Researcher: The target is a bacterial DUF3806 domain-containing protein: MEQRVEAPNDEDLARIERQREWVRGHFEPASQPLYEEYDQKLRLLDAILQNGWIEPSETWKLQSLGITLGDAFVQRCGFEWVSVEDEYGRDPALRLPGTTIILYPLTMISKRVERGESVDVYSLIDGVAQKADELRASLQQPT

The starting antibody Fv has heavy (HC) and light (LC) chains, each numbered sequentially: VH: QVQLVQSGAEVKKPGASVKVSCKAFGYISTNIAMHWVRQAPGQGLEWVGWILPLVKMTNYAQKFQGRVTMTRDTSISTAYMELSRLRSDDTAVYYCARMSNRRSLEYIWGQGTMVTVSS VL: DIQMTQSPSSVSASVGDRVTIACRASESVSSRLNWYQQRPGKAPQLLIYAASNLHSGVPSRFSGSGSGTDFTLTINSLQPEDFATYYCQQGSQESVTFGGGTKLEIK

Computed backbone of the complex, before any changes:
């Protein structure tokens, strides 16, 4: 079955928002608007990961961190949320507009944690941002 | 190694507030929570809450909601716990503690601050 | 909120005895369960982390076991310096809960 990439439907958006709300809810109530700030997303993710609050088996929580990482990719790199469907299921993903580049942020954190690896969200996003900028510049060049 | 040094003993009257400080020496800027735990004389350990140094996040035990405020000053690597509307049963030693190793959940503790609430 | 029930609340034992202390959580904490020793007038000190791992410098006569909701701390061949109060502590969520403590008295 071929992979199908499309805009998120209402169910996809509701899933994304529920997981986003779980992450955003870690801020104090008066501070929850800080979630919208790029640097604050990264600080929040790093705090949750550094304090060891999530077991490797808690996949939904780890994927929720992936949603917030994805939101940071949107802000920093200009990715857009899409849904990817294949024979194994339908999941949120990120596409760099005007390219065929797709990222799967839901598993970027979870796979590393499941393998017992430490996660440096700053390094993850910096590396992707650099590659996205290089590709975007290459595709914008006229011949 | 990180070392936690707390402010000195305090004597307070009922209805007052107390603010205890905890300074980290050897502290590296990280997102590791600073916990506060108390122990009344002859009693067990009681978790009060935690605060993160780099993010506006706190978590207070239900018993202390509305009476405790935790703050920090990252420029001097110091965390604070303020407890208001003090009662005699708030008399306790107050400890700060932070995780030293995320995977092991090992904690480094401050020396404790005695807070006495008496008429 | 996870409740931690610790038993017994106190025990008297002789040097050389084997002592077992139990800790039960109201819901699973996986293996994120620590054991602390507290001597009179001192801050608590970590003995066992993640249910069964000895902290650096802790004598091998101490051991921990269990997962989920039921945990035990065992002290083999009790020594005079083991007179203290022992606490279990869960940290499987963003919150922390201690057991009520077990006071160990040496005869």
């Amino acid at each position: 079955m071929e992979q199908r990439v499309e805009a998120p439907n209402d169910e996809d958006l509701a899933r994304i928002e529920r997981q986003r709300e779980w992450v955003r809810g870690h801020f104090e109530p008066a501070s929850q608007p800080l979630y919208e700030e790029y640097d604050q997303k990264l600080r929040l993710l790093d705090a949750i990961l550094q304090n060891g609050w999530i077991e490797p088996s808690e996949t939904w929580k780890l994927q929720s961190l992936g949603i917030t990482l994805g939101d940071a990719f949107v802000q920093r790199c200009g990715f857009e949320w899409v849904s990817v469907e294949d024979e194994y299921g339908r999941d949120p993903a990120l596409r760099l507009p005007g390219t065929t580049i797709i990222l799967y942020p839901l598993t970027m954190i979870s796979k590393r944690v499941e393998r017992g690896e430490s996660v440096d969200v700053y390094s993850l996003i910096d590396g992707v941002a650099q590659k996205a900028d290089e590709l975007r510049a290459s595709l914008q060049q006229p011949t | 190694q990180v070392q936690l040094v707390q402010s000195g003993a305090e004597v307070k009257k009922p209805g007052a507030s107390v603010k205890v400080s905890c300074k980290a020496f050897g502290y590296i800027s990280t997102n590791i929570a600073m916990h506060w735990v108390r122990q009344a004389p002859g009693q067990g350990l009681e978790w009060v809450g935690w605060i993160l140094p780099l993010v506006k996040m706190t978590n207070y035990a239900q018993k202390f909601q509305g009476r405790v405020t935790m703050t920090r000053d990252t420029s001097i690597s110091t965390a604070y716990m303020e407890l208001s509307r003090l009662r005699s049963d708030d008399t306790a030693v107050y400890y700060c503690a932070r995780m030293s190793n995320r995977r092991s959940l090992e904690y480094i503790w401050g020396q404790g601050t005695m807070v006495t609430v008496s008429s | 909120d996870i409740q931690m029930t610790q038993s017994p609340s106190s025990v008297s034992a002789s040097v050389g005895d084997r002592v077992t202390i139990a800790c039960r959580a109201s819901e699973s904490v996986s293996s994120r369960l620590n054991w602390y020793q507290q001597r009179p007038g001192k801050a608590p000190q970590l003995l066992i982390y993640a249910a069964s791992n000895l902290h650096s410098g802790v004598p091998s006569r101490f051991s921990g076991s269990g997962s989920g909701t039921d945990f035990t701390l065992t002290i083999n061949s009790l020594q005079p310096e083991d007179f203290a109060t022992y606490y279990c502590q869960q940290g499987s969520q963003e919150s922390v809960t201690f057991g009520g403590g077990t006071k160990l008295e040496i005869k």

Modeller: All structures and binding effects here are computed, and would need confirming by experiment.

Researcher: Is the interaction likely to be reinforced by L to Q at HC position 54, M to P at HC 99 and S to Y at LC 30?

Modeller: Yes, likely greatly reinforced, so all three carry forward. LC Y30 keeps serine's contact with target E55, and its larger ring also reaches E58. HC Q54 only grazes target R43, as leucine did. HC 99 loses target N51 and HC L52 loses target A47, while HC R103 gains a backbone hydrogen bond with target Q50 and contact with G52. No mutation can be credited alone.

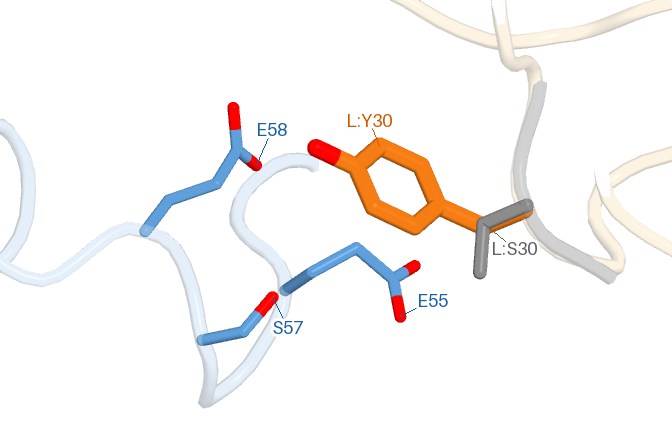
S to Y at LC 30 (old side chain gray, new orange), with target E55, S57 and E58 in blue. These views use one predicted model apiece and draw its polar contacts as dashes; the text goes by what most predictions agree on, which may be fewer bonds.

Researcher: What's the verdict on A to G at HC position 33 with Y to V at LC 30?

Modeller: Unfavourable, with far weaker predicted binding than the best design so far, and no reliable pose. HC A33's backbone hydrogen-bonded to target N51, and LC Y30 lay against target E55 and E58. Glycine may loosen its loop, and valine may lack tyrosine's reach.

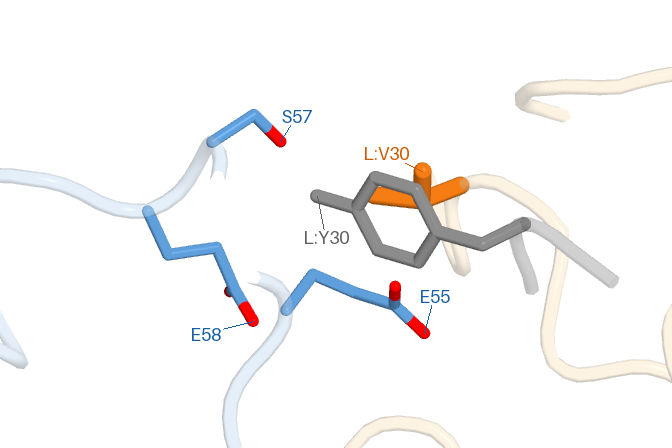
Y to V at LC 30, with target E55, S57 and E58.

Researcher: Rate T to K at HC position 58 with E to Q at LC 94.

Modeller: Neutral, most likely, so neither is kept. HC 58 still touches target E28 and adds a salt bridge to it. LC Q94 retains the hydrogen bond to target H26 and contact with W53, but packs less against H26. The effects may be small or may cancel.

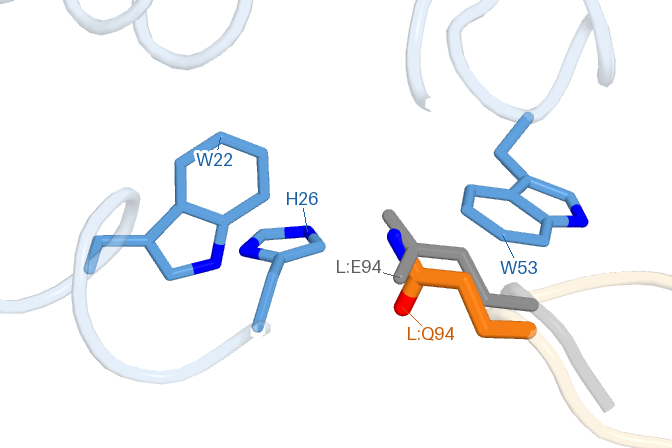
E to Q at LC 94, with target W22, H26 and W53.

Researcher: Tag K to H at HC position 56 as better, worse or tie.

Modeller: Worse, as predicted against the best design so far. Lysine rests against target S31 and L34, with a backbone hydrogen bond to E28. Histidine only brushes target E28 and S31, suggesting that its ring cannot replace the long, flexible chain.

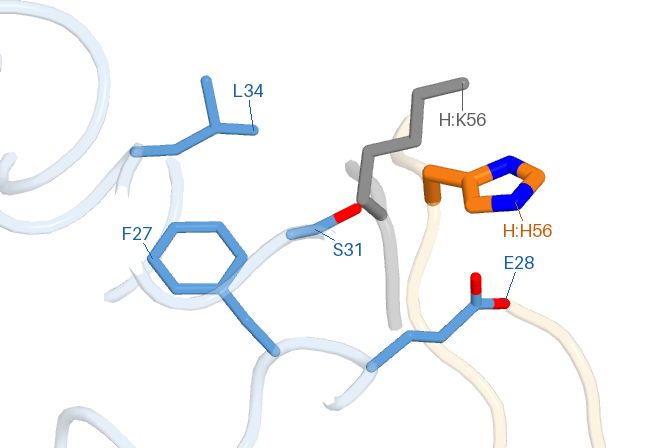
K to H at HC 56, with target F27, E28, S31 and L34.

Researcher: Is N to P at HC position 31 likely to reinforce the interaction?

Modeller: No, it is likely left as is, and asparagine stays. Proline preserves the contact with target A47 and the backbone hydrogen bond to N51, and adds contact with Q50. The backbone may matter more here than the side chain.

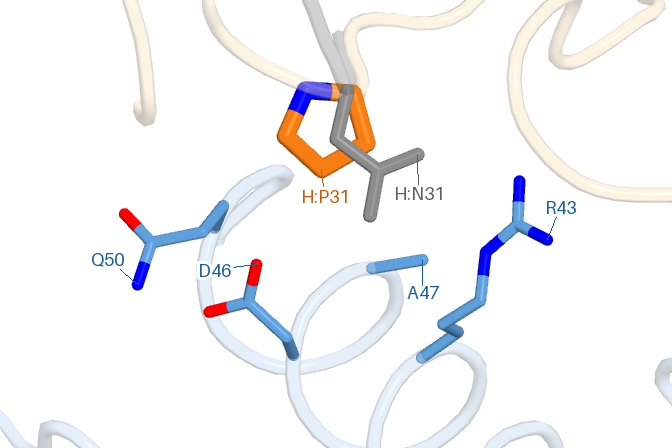
N to P at HC 31, with target R43, D46, A47 and Q50.

Researcher: What's the verdict on S to R at position 29, N to M at 31 and W to R at 50, all in HC?

Modeller: Unfavourable: predicted binding is far weaker, with no dependable placement. HC S29 had no steady contact, and HC 31 tolerated proline. That makes HC 50 the suspect, since a charge replaces aromatic packing against target W53, but this mutant doesn't isolate it.

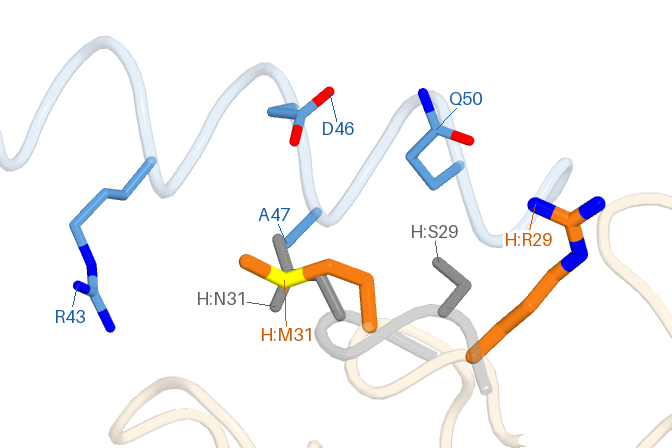
N to M at HC 31 and S to R at HC 29, with target R43, D46, A47 and Q50.

Researcher: Rate I to L at HC position 32 with R to L at HC 102.

Modeller: Beneficial, most likely, and both join the best design so far. HC 32 gives up target Q50 but keeps N51. HC L102 meets target Q50 as arginine did, and HC N31 now touches it too, while HC R103 loses target Q50 and G52. Uncharged packing may suit this helix end, though the contacts don't clearly explain the gain.

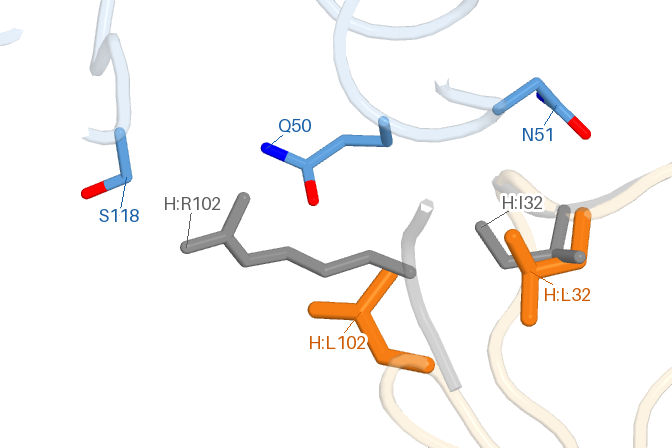
I to L at HC 32 and R to L at HC 102, with target Q50 and N51.

Researcher: Better, worse or tie for Q to A at HC position 54?

Modeller: Worse, by prediction. Glutamine only skimmed target R43, whereas alanine's backbone hydrogen-bonds to it, so the local contacts don't explain the drop. HC N31 does lose target Q50, which may contribute.

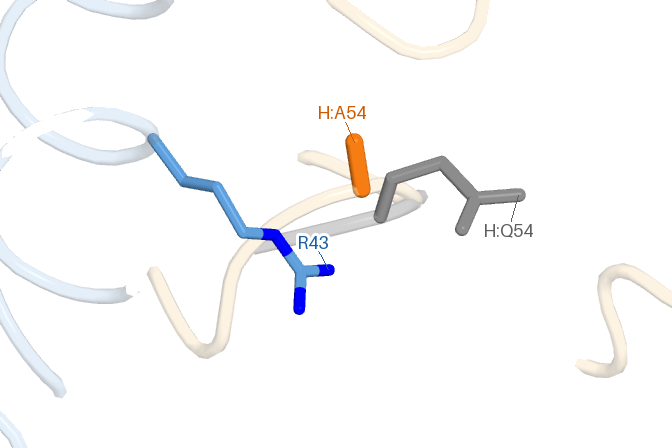
Q to A at HC 54, with target R43.

Researcher: Is binding likely to be reinforced by L to H at HC position 32, R to A at LC 32 and E to D at LC 94?

Modeller: No, likely severely undermined, and no trustworthy pose emerges. LC R32 made a salt bridge with target E55 and hydrogen bonds to the backbone of G52 and W53, which alanine's side chain cannot do. The shorter LC D94 may miss target H26, and HC H32 may fit poorly against target N51. Their effects can't be separated.

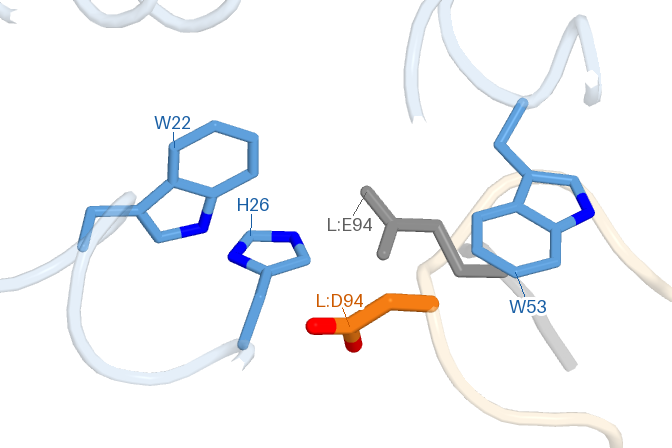
E to D at LC 94, with target W22, H26 and W53.

Researcher: Your verdict on L to K at HC position 102 with Y to R at LC 30?

Modeller: Unfavourable, with far weaker binding expected and the pose uncertain. The leucine contacted target Q50, and the tyrosine target E55 and E58. Flexible, positive side chains may replace that packing poorly, even beside glutamates.

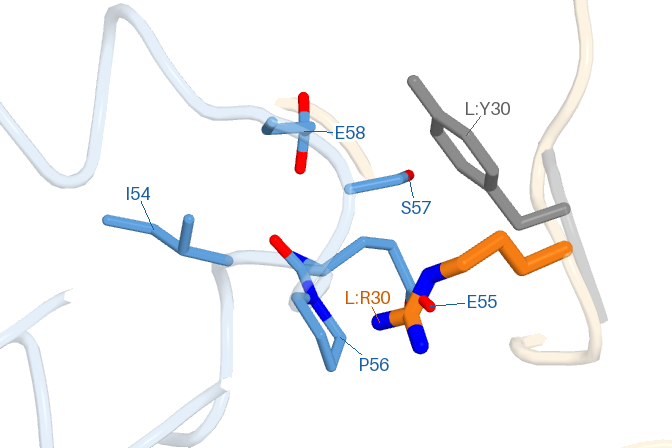
Y to R at LC 30, overlaid on the earlier design's pose, with target E55, S57 and E58.

Researcher: Rate K to Y at HC position 56 with E to T at LC 94.

Modeller: Very harmful, most likely, leaving no convincing pose. As with histidine, a ring at HC 56 may fit badly by target S31 and L34. Threonine may also be too short to keep LC 94's hydrogen bond to target H26.

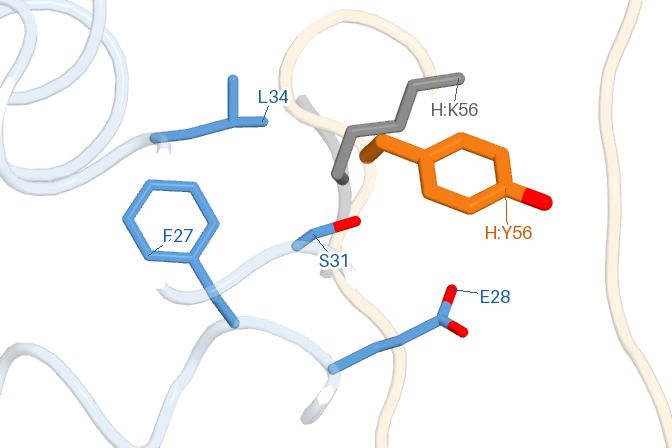
K to Y at HC 56, with target F27, E28, S31 and L34.

Researcher: Tag L to Y at HC position 32 with L to T at HC 52: better, worse or tie?

Modeller: Predicted worse. HC Y32 touches target Q50 as well as N51, but HC L102 loses Q50 and HC K56 loses target L34. HC L52 lightly touched target A47, N51 and W53, while threonine grazes only N51. Crowding by tyrosine or reduced hydrophobic cover could be responsible.

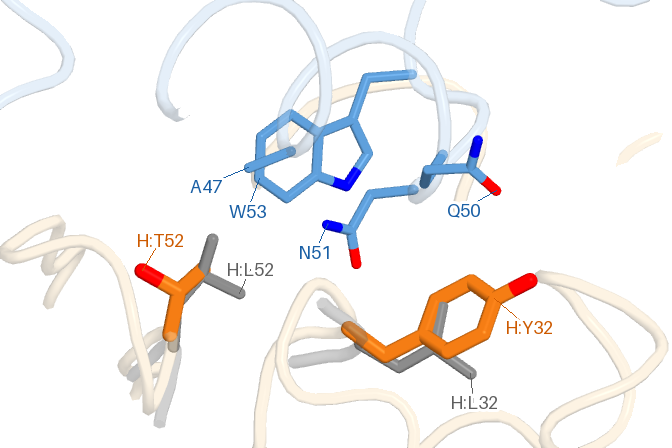
L to Y at HC 32 and L to T at HC 52, with target A47, Q50, N51 and W53.

Researcher: Is the interaction likely to be reinforced by M to A at HC position 57?

Modeller: Yes, likely reinforced, making this the best design so far. Methionine sat against target H26, L44 and W53, whereas alanine just brushes H26, F27 and E28. However, HC L52 now packs against target A47, HC V55 reaches target L44, and LC Q93 hydrogen-bonds to target K61. Removing bulk may let the surrounding residues settle closer.

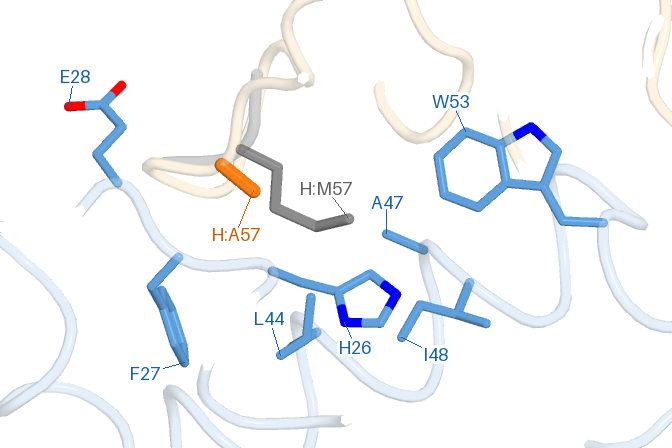
M to A at HC 57, with target H26, F27, E28, L44 and W53.

Researcher: What's the verdict on L to Q at HC position 32 with A to P at HC 57?

Modeller: Unfavourable, with far weaker modelled binding. HC 32 trades target N51 for Q50, and HC P57 presses on target E28. The pose shifts, gaining hydrogen bonds, but HC N31, L52 and V55 lose target Q50, A47 and R43 respectively. The new bonds apparently don't repay the lost packing.

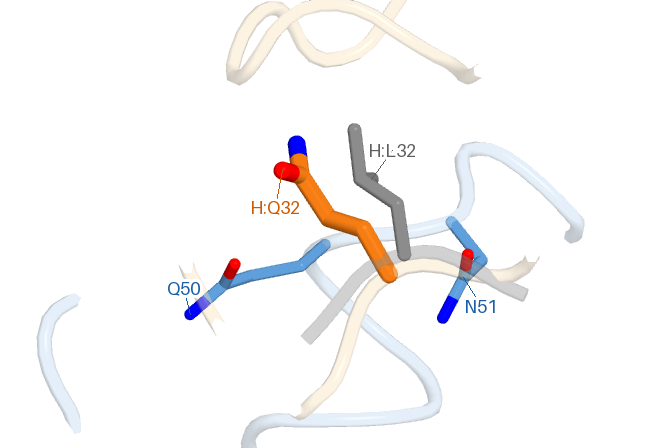
L to Q at HC 32, with target Q50 and N51.

Researcher: Which design ranks highest overall?

Modeller: The one with HC L32, Q54, A57, P99 and L102 plus LC Y30, predicted to bind far better than the start: VH: QVQLVQSGAEVKKPGASVKVSCKAFGYISTNLAMHWVRQAPGQGLEWVGWILPQVKATNYAQKFQGRVTMTRDTSISTAYMELSRLRSDDTAVYYCARPSNLRSLEYIWGQGTMVTVSS VL: DIQMTQSPSSVSASVGDRVTIACRASESVYSRLNWYQQRPGKAPQLLIYAASNLHSGVPSRFSGSGSGTDFTLTINSLQPEDFATYYCQQGSQESVTFGGGTKLEIK

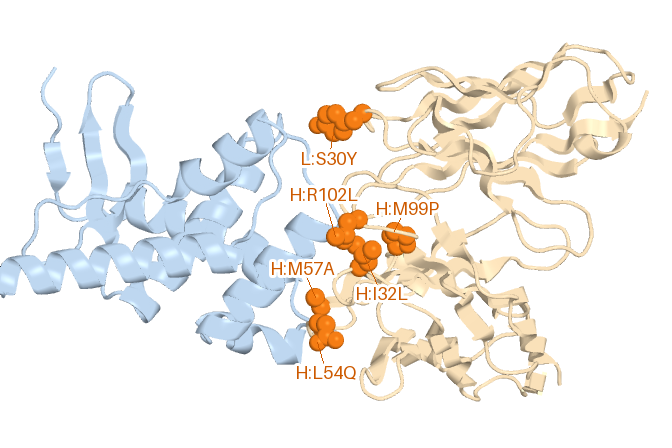
The final complex, target pale blue and binder pale orange, with side chains that differ from the start as orange spheres.

Researcher: What does this target want from a binder?

Modeller: The predictions favour leucines at HC 32 and 102 against target N51 and Q50, with backbone hydrogen bonds from HC 31 and 33 to target N51. Target W53 takes aromatic and aliphatic cover from HC W50 and L52. LC Y30 lies against target E55 and E58, LC R32 pairs with target E55, and a glutamate or glutamine at LC 94 hydrogen-bonds to target H26. Most of these preferences rest on combined mutations.

Single mutants favour glutamine over alanine at HC 54, lysine over histidine at HC 56, and small alanine over methionine at HC 57. The predictions argue against rings at HC 56 and, less certainly, against shortening LC 30, 32 or 94, or placing positive charge at HC 50, HC 102 or LC 30.